# Fitting a nanobody to Peptidase S14

How can a binder satisfy a surface where oily side chains, charges and exposed backbone lie side by side? This site on Peptidase S14, from Alphaproteobacteria, offers all three, spread over a helix, a strand and several loops. Nonpolar groups need covering, while any polar group that becomes buried needs a partner.

Target sequence: MAADSLQNLSVPTIPPELATPNVRLHGEVNDDMLAVWLDQTARLSAEAGPIVLELSTTGGDAEIGRRIADDVRLLRQAGRTARFFGKTMIYSAGATIMGGFLKSDRWLSRDAVVMVHGRKLAKCLNFDGALRAERPGVEALLAEIDDGIRIERVEFGKFIEGSDVTLDEIDRQTVGNWYITAGEALKRGLIAGIV

Starting nanobody (VHH): QVQLVESGGGLVQPGGSLRLSCAASGITYDVLYMGWYRQAPGKQRELVARSFAGGGTDYADSVKGRFTISRDNDKSTVYLQMNSLKPEDTAVYYCNIMLEDPASLGFEESWGQGTQVTVSS

Folding the sequences together gives this model.
């Protein structure tokens, strides 16, 4: 009874489809990863059951991450269940992709680590012309920074939705890099379970 | 090993209330969550409610607004207040705990023996 109960009860905590992911992404979040995502999702039958994304990544392009996350939202809006299975590293843009899934659809392998940090911009300013010609460039940079902060706050909100993590806390945690083990993610209600 | 003892089940009329308790002993690792699952005859066991150590909660859609999970921080005890009970709530209710060894990242899941809840006129 007890040993068999664990096997029978693992269904409510671990969906059986996690054993056979039908979309597998690994490596840097970039145009190549997006192409794989588009190709693999296009091959899935509408009647094949949930989309199960297996992800391992050190991060990359935040906008590619947002695109994949938005595709997940659109698939869900169209009635398709989508589940997330993170393995080893789910860093930076990978956490953005994870945030595109409902927390009830997120699983991590037991030794996986999620890393969240603030949205970054790397720019060098070089003033080499007339000063009145330089001012619009600085104003454009400020606008870019403001837009990036707005996007960051939206993406943080998606990542923590339904958890006990507040926007104030994720802002504080991401002053540096915030590394979240699978156990901590479960403890905080950021995921549904650990495999 | 962790032991979980459920109590509070029984027979109740539709619209009635019950309060389940689950006391845990022998906890040596960090608690990640405690919660309740249920299994009706001929059905798979399903989540009812979970209380995460960080303070968050989960509820099955079928029980939202009617059931409330709570925890006694001074005792390793979790409660399920079940209001507005329906015949569909008839099941064996199992207490569940998930633990983590912070040194090894090992995880241990334990279950109680179950307590019967029957909602019948």

Numbering runs sequentially along each chain and follows no antibody scheme. All structures and binding changes here are computed, not measured. Each trial alters the parent sequence, meaning the best design so far. Replacements are always in the binder, whose variable loops are CDR1, CDR2 and CDR3.

## The target helix and adjoining strand

Q: In trial 1, CDR1 Tyr33 rests on target Leu186, and CDR2 Gly54 makes a backbone-to-backbone hydrogen bond with target Lys187. Do Y33W and G54H hurt predicted binding?

A: Yes, severely. No reliable pose emerges, so the parent stays. Both replacements add bulk against the helix, and either could crowd it.

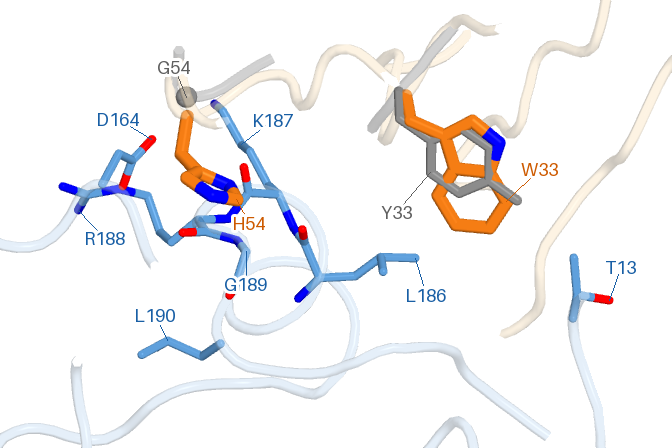
Y33W and G54H laid onto the parent's pose near target Leu186 and Lys187, with old side chains gray, new ones orange and target residues blue. These views use one predicted model apiece and draw its polar contacts as dashes; the text counts only contacts that most of the models share.

Q: Trial 2 concerns CDR2. Arg50 hydrogen-bonds to the backbone of target Ala192, Phe52 covers target Leu186 and Gly189, and Thr57 grazes target Lys103. Assume R50Q, F52M and T57N are introduced. Is binding predicted to drop?

A: Yes, steeply, and the variant cannot be placed with confidence. Glutamine may fall short of Ala192, and flexible methionine may be a poor substitute for a flat ring.

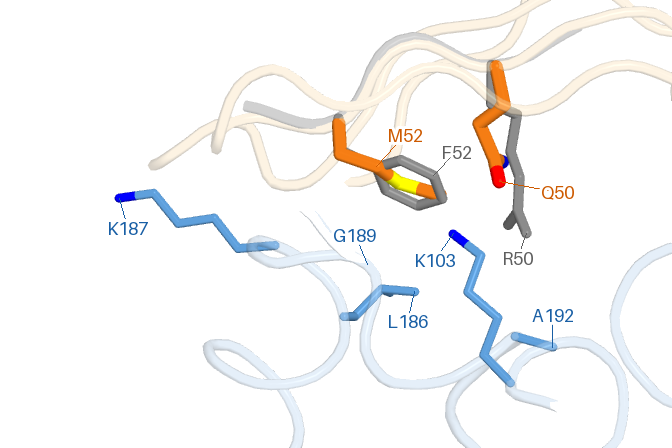
F52M and R50Q laid onto the parent's pose near target Leu186, Gly189 and Ala192.

Q: Trial 3 combines R50V, G54W and M98V. Arg50 and Gly54 bond to the target backbone at Ala192 and Lys187, while CDR3 Met98 brushes target Leu186. Does the set improve predicted binding, or is it a liability?

A: It is a major predicted liability, with no dependable pose. Valine's side chain cannot supply arginine's hydrogen bond, and tryptophan probably needs more room than position 54 offers.

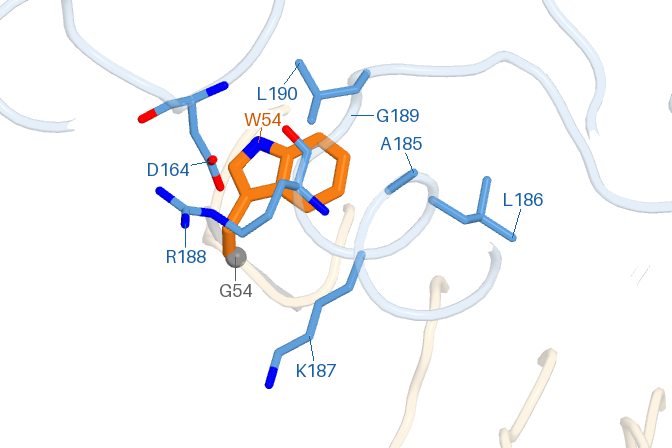
G54W laid onto the parent's pose near target Asp164, Lys187 and Arg188.

Q: In trial 4, Gly54 holds the backbone of target Lys187, and CDR3 Phe107 lies against target Arg110, Gly183 and Ile194. Do G54H and F107W hurt predicted binding?

A: Yes, badly, and the pose is again uncertain. G54H is shared with trial 1, which makes it a suspect and leaves the effect of F107W unknown.

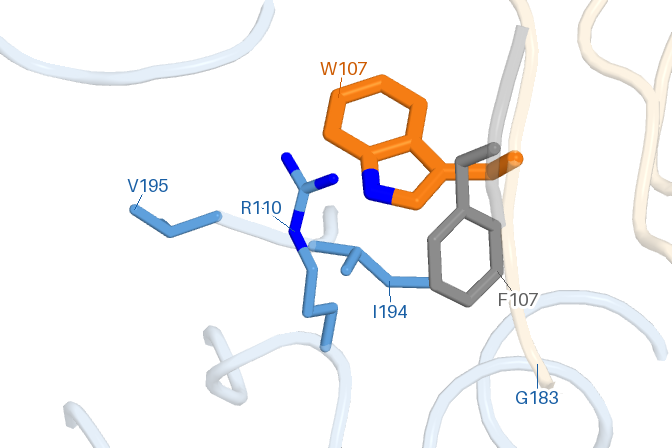
F107W laid onto the parent's pose near target Arg110, Gly183 and Ile194.

## The CDR2 turn and the rim of the site

Q: For trial 5, CDR2 Gly56 only skims target Asp164, and CDR3 Gly106 has no lasting contact. Assume G56A and G106E are introduced. Is binding predicted to drop?

A: No, it is predicted to rise, and both replacements enter the parent sequence. Ala56 settles against target Ser163, while Glu106 forms a salt bridge with target Arg110. A methyl group and a complementary charge plausibly use vacant space, though their contributions cannot be separated.

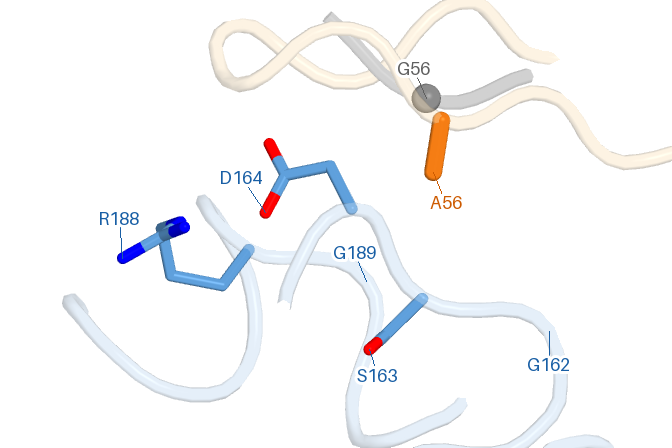
G56A beside target Gly162, Ser163 and Asp164.

Q: Trial 6 makes one replacement, A53G, where CDR2 Ala53 leans on target Lys187. Does it improve predicted binding, or is it a liability?

A: It improves predicted binding and is carried forward. Gly53 makes a backbone-to-backbone hydrogen bond with Lys187. Binder Asp30 gains a salt bridge to that lysine, while binder Asp58 loses its bridge to target Lys103. Removing the methyl group probably lets the turn fit the helix more closely.

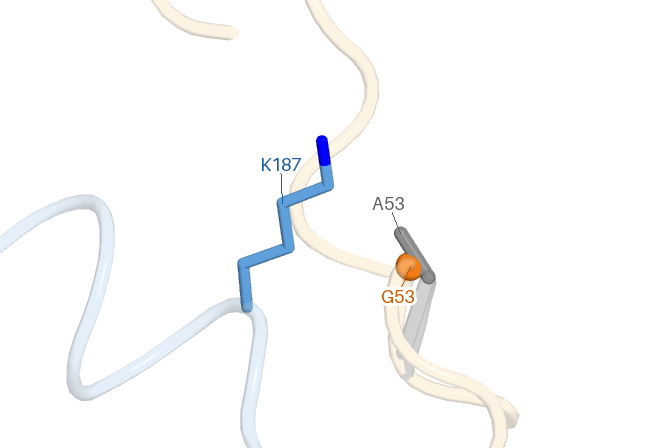
A53G beside target Lys187.

## CDR1 and CDR2 around Leu186 and Lys187

Q: Trial 7 takes CDR1 Tyr33, which sits on target Leu186. Does Y33R alone hurt predicted binding?

A: Yes, greatly, and no credible pose remains. In this parent, the new positive charge may clash with the binder's own Arg50, which already reaches into this area.

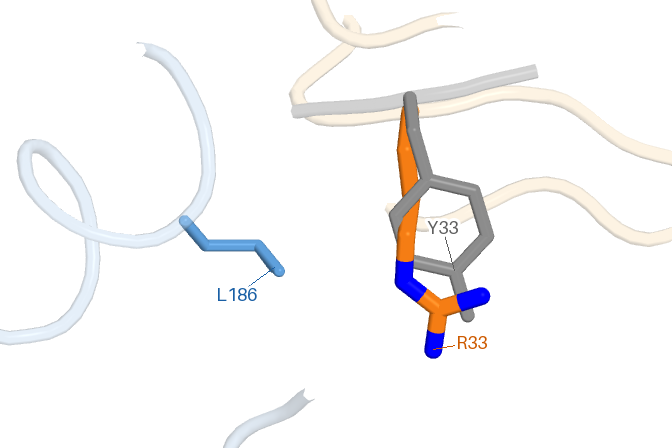
Y33R beside target Leu186.

Q: In trial 8, CDR1 Asp30 lies against target Lys187 and pairs with its charge, while Gly54 bonds to its backbone. Assume D30Y and G54S are introduced. Is binding predicted to drop?

A: Yes, sharply, with no trustworthy placement. Tyrosine cannot keep the salt bridge, and even serine may disturb a turn that relies on glycine's backbone freedom.

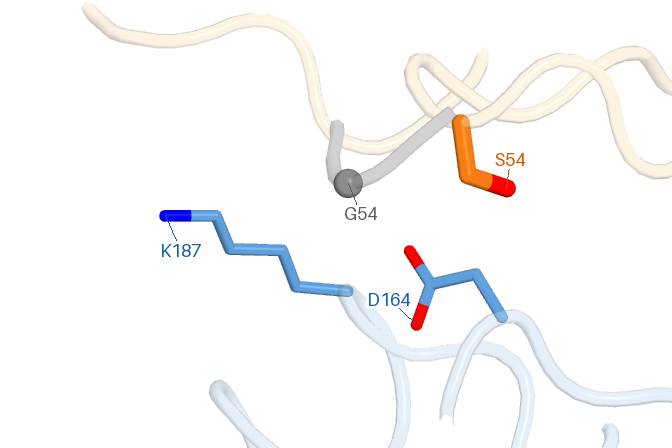
G54S beside target Asp164 and Lys187.

Q: Trial 9 combines F52L, A56L and M98L. Phe52 covers target Leu186 and Gly189, Ala56 meets target Ser163 and Asp164, and Met98 lightly touches Leu186. Does the set improve predicted binding, or is it a liability?

A: It is a large predicted liability. Leu56 and Leu98 keep their predecessors' contacts, but Leu52 reaches only Leu186. The pose shifts, and Gly54 loses its hydrogen bond to target Lys187. A missing ring at 52 or extra bulk at 56 could displace the turn.

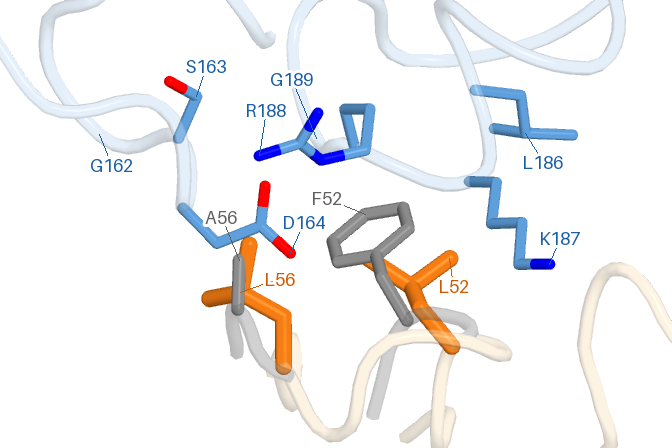
A56L and F52L near target Ser163, Asp164, Leu186 and Gly189.

Q: In trial 10, Phe52 spans target Leu186 and Gly189, and Gly53 bonds to the backbone of target Lys187. Do F52S and G53S hurt predicted binding?

A: Yes, heavily, leaving no convincing pose. Serine is probably too small and polar to cover the leucine, and at 53 it restores a side chain where removing one helped.

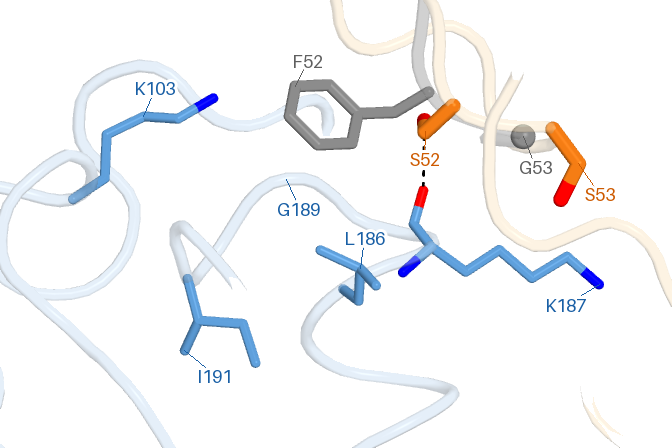
F52S and G53S near target Leu186, Lys187 and Gly189.

Q: For trial 11, Tyr33 rests on target Leu186, Arg50 bonds to the backbone of target Ala192, and CDR2 Asp58 grazes target Lys103. Assume Y33R, R50N and D58G are introduced. Is binding predicted to drop?

A: No, it is predicted to rise, and all three join the parent sequence. Arg33 keeps the Leu186 contact and takes over the Ala192 hydrogen bond, while Asn50 and Gly58 make no steady contact. Binder Thr57 gains a backbone hydrogen bond to Lys103, and binder Met98 now presses on Leu186.

Compare trial 7: the same Y33R fares very differently here. Removing Arg50 plausibly frees space and relieves repulsion, although D58G may also contribute.

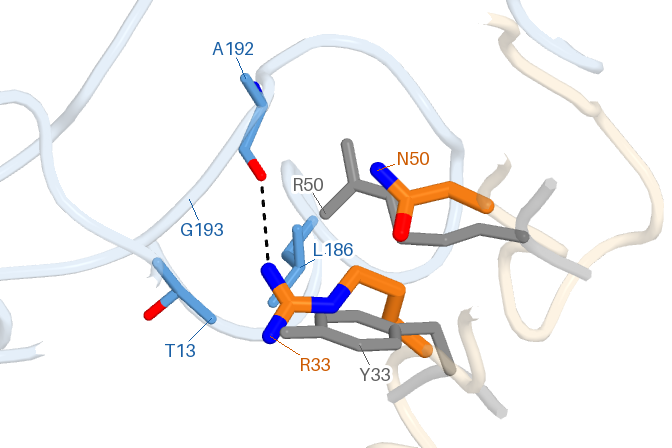
Y33R and R50N near target Leu186, Ala192 and Gly193.

## The patch at Gly189 and the flanking loops

Q: Trial 12 pairs F52Y with E109I. Phe52 lies over target Leu186 and Gly189, and CDR3 Glu109 hydrogen-bonds to target Thr13. Does the pair improve predicted binding, or is it a liability?

A: It is a serious predicted liability, without a reliable pose. Isoleucine gives up the side-chain hydrogen bond, and tyrosine's hydroxyl may lack room or a partner.

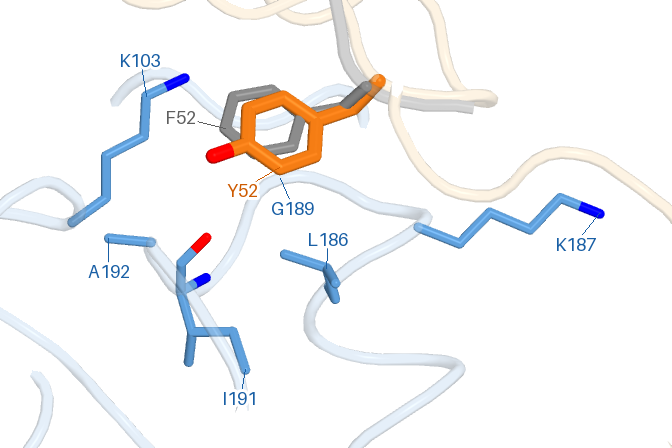
F52Y laid onto the parent's pose near target Leu186, Gly189 and Ile191.

Q: In trial 13, Phe52 covers the same patch, Ala56 touches target Ser163, and Thr57 makes a backbone hydrogen bond to target Lys103. Do F52L, A56E and T57D hurt predicted binding?

A: Yes, by a wide margin, and the pose is unresolved. The ring is lost again, and the new acids may be repelled by nearby target Asp164.

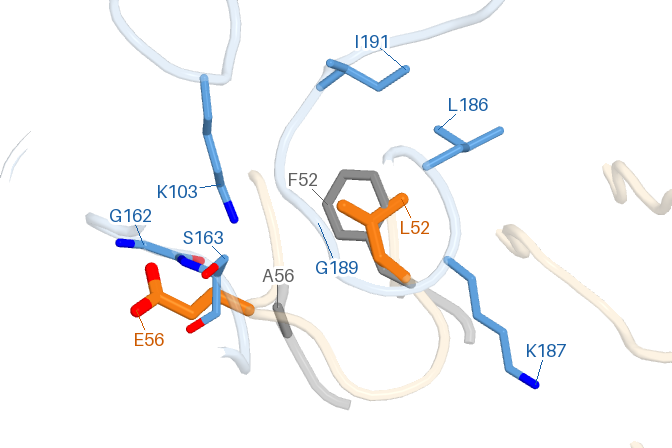
F52L and A56E laid onto the parent's pose near target Ser163, Leu186 and Gly189.

Q: For trial 14, Phe52 and Gly53 meet the helix at target Leu186 and Lys187, while CDR3 Asn96 brushes target Thr13. Assume F52E, G53E and N96S are introduced. Is binding predicted to drop?

A: Yes, drastically, with no clear pose. Acids might seem suited to the nearby lysines, but here they probably bury charge against a nonpolar patch and crowd the turn.

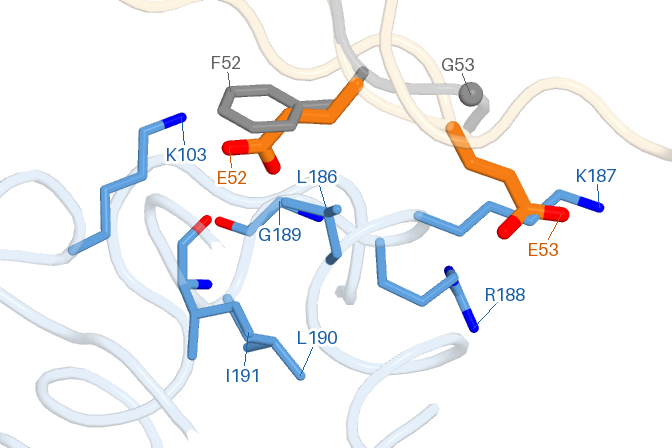
F52E and G53E laid onto the parent's pose near target Lys103, Leu186 and Lys187.

## Contacts along the helix

Q: Trial 15 combines D30Q and F107T. Asp30 forms a salt bridge with target Lys187, and Phe107 contacts target Arg110, Gly183 and Ile194. Does the pair improve predicted binding, or is it a liability?

A: It is a large predicted liability, and placement becomes uncertain. Glutamine lacks the charge and threonine the broad nonpolar face, so either loss could be responsible.

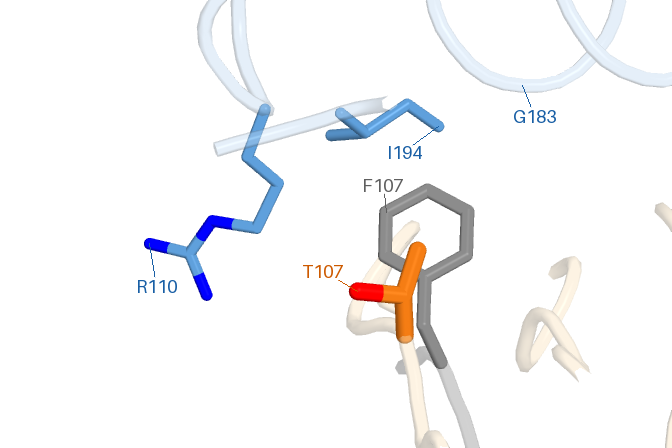
F107T beside target Arg110, Gly183 and Ile194.

Q: In trial 16, Arg33 touches target Leu186 and bonds to the backbone of target Ala192, while Gly53 bonds to that of target Lys187. Do R33Y and G53A hurt predicted binding?

A: Yes, severely, with no dependable pose. Both restore starting residues, but in a changed setting. With Arg50 gone, neither arginine remains to serve Ala192, and the returning methyl group probably obstructs the turn.

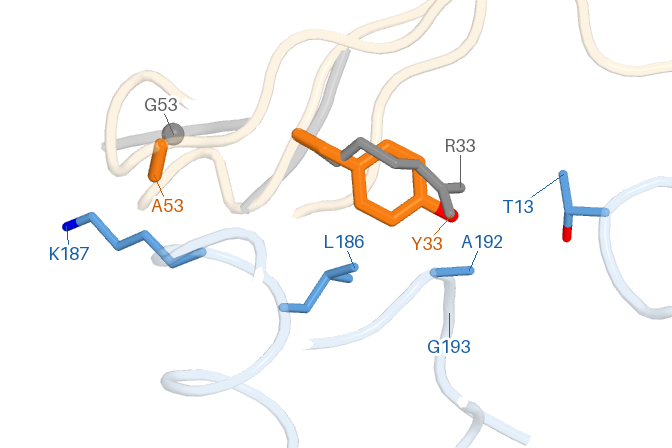
R33Y and G53A laid onto the parent's pose near target Leu186, Lys187 and Ala192.

## The whole interface

The best design comes from trial 11 and carries Y33R, R50N, A53G, G56A, D58G and G106E. It is predicted to bind far better than the starting nanobody, with a confidently modelled interface.

Final sequence: QVQLVESGGGLVQPGGSLRLSCAASGITYDVLRMGWYRQAPGKQRELVANSFGGGATGYADSVKGRFTISRDNDKSTVYLQMNSLKPEDTAVYYCNIMLEDPASLEFEESWGQGTQVTVSS

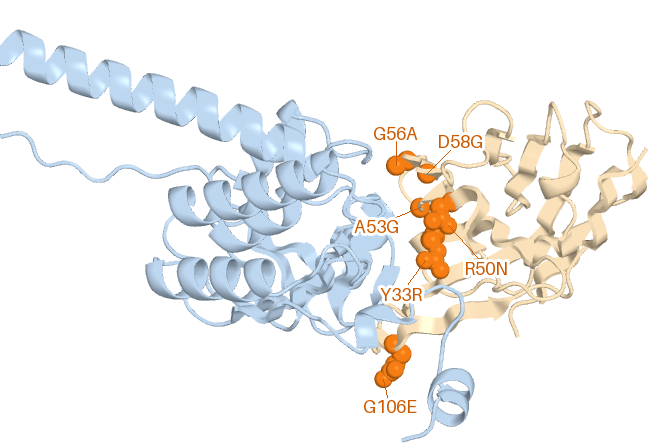
The final complex, with the target pale blue, the binder pale orange and side chains that differ from the start as orange spheres.

The predictions favor nonpolar cover for target Leu186, supplied by binder Leu32, Phe52, Met98 and the stem of Arg33. They favor flat rings at binder positions 52 and 107, over target Gly189 and over Gly183 and Ile194, respectively. Target Lys187 suits an acid at binder position 30 and glycines at 53 and 54 that bond to its backbone. The backbone at target Ala192 suits an arginine donor, here from position 33.

At the edges, binder Ala56 meets target Ser163, and binder Thr57 bonds through backbone to target Lys103. Binder Tyr37, Arg45, Glu109 and Trp111 hold the target's Pro12–Thr13 loop. The Glu106 salt bridge seen in trial 5 is not among the final contacts, so its importance is uncertain.

The predictions argue against side chains at 53 or 54, replacing either phenylalanine, removing the charge at 30, and arginines at both 33 and 50. Most of these warnings come from combined replacements, so they are inferences. The clearest cases are the single replacements, which favor glycine at 53 and disfavor adding Arg33 while Arg50 and Asp58 remain.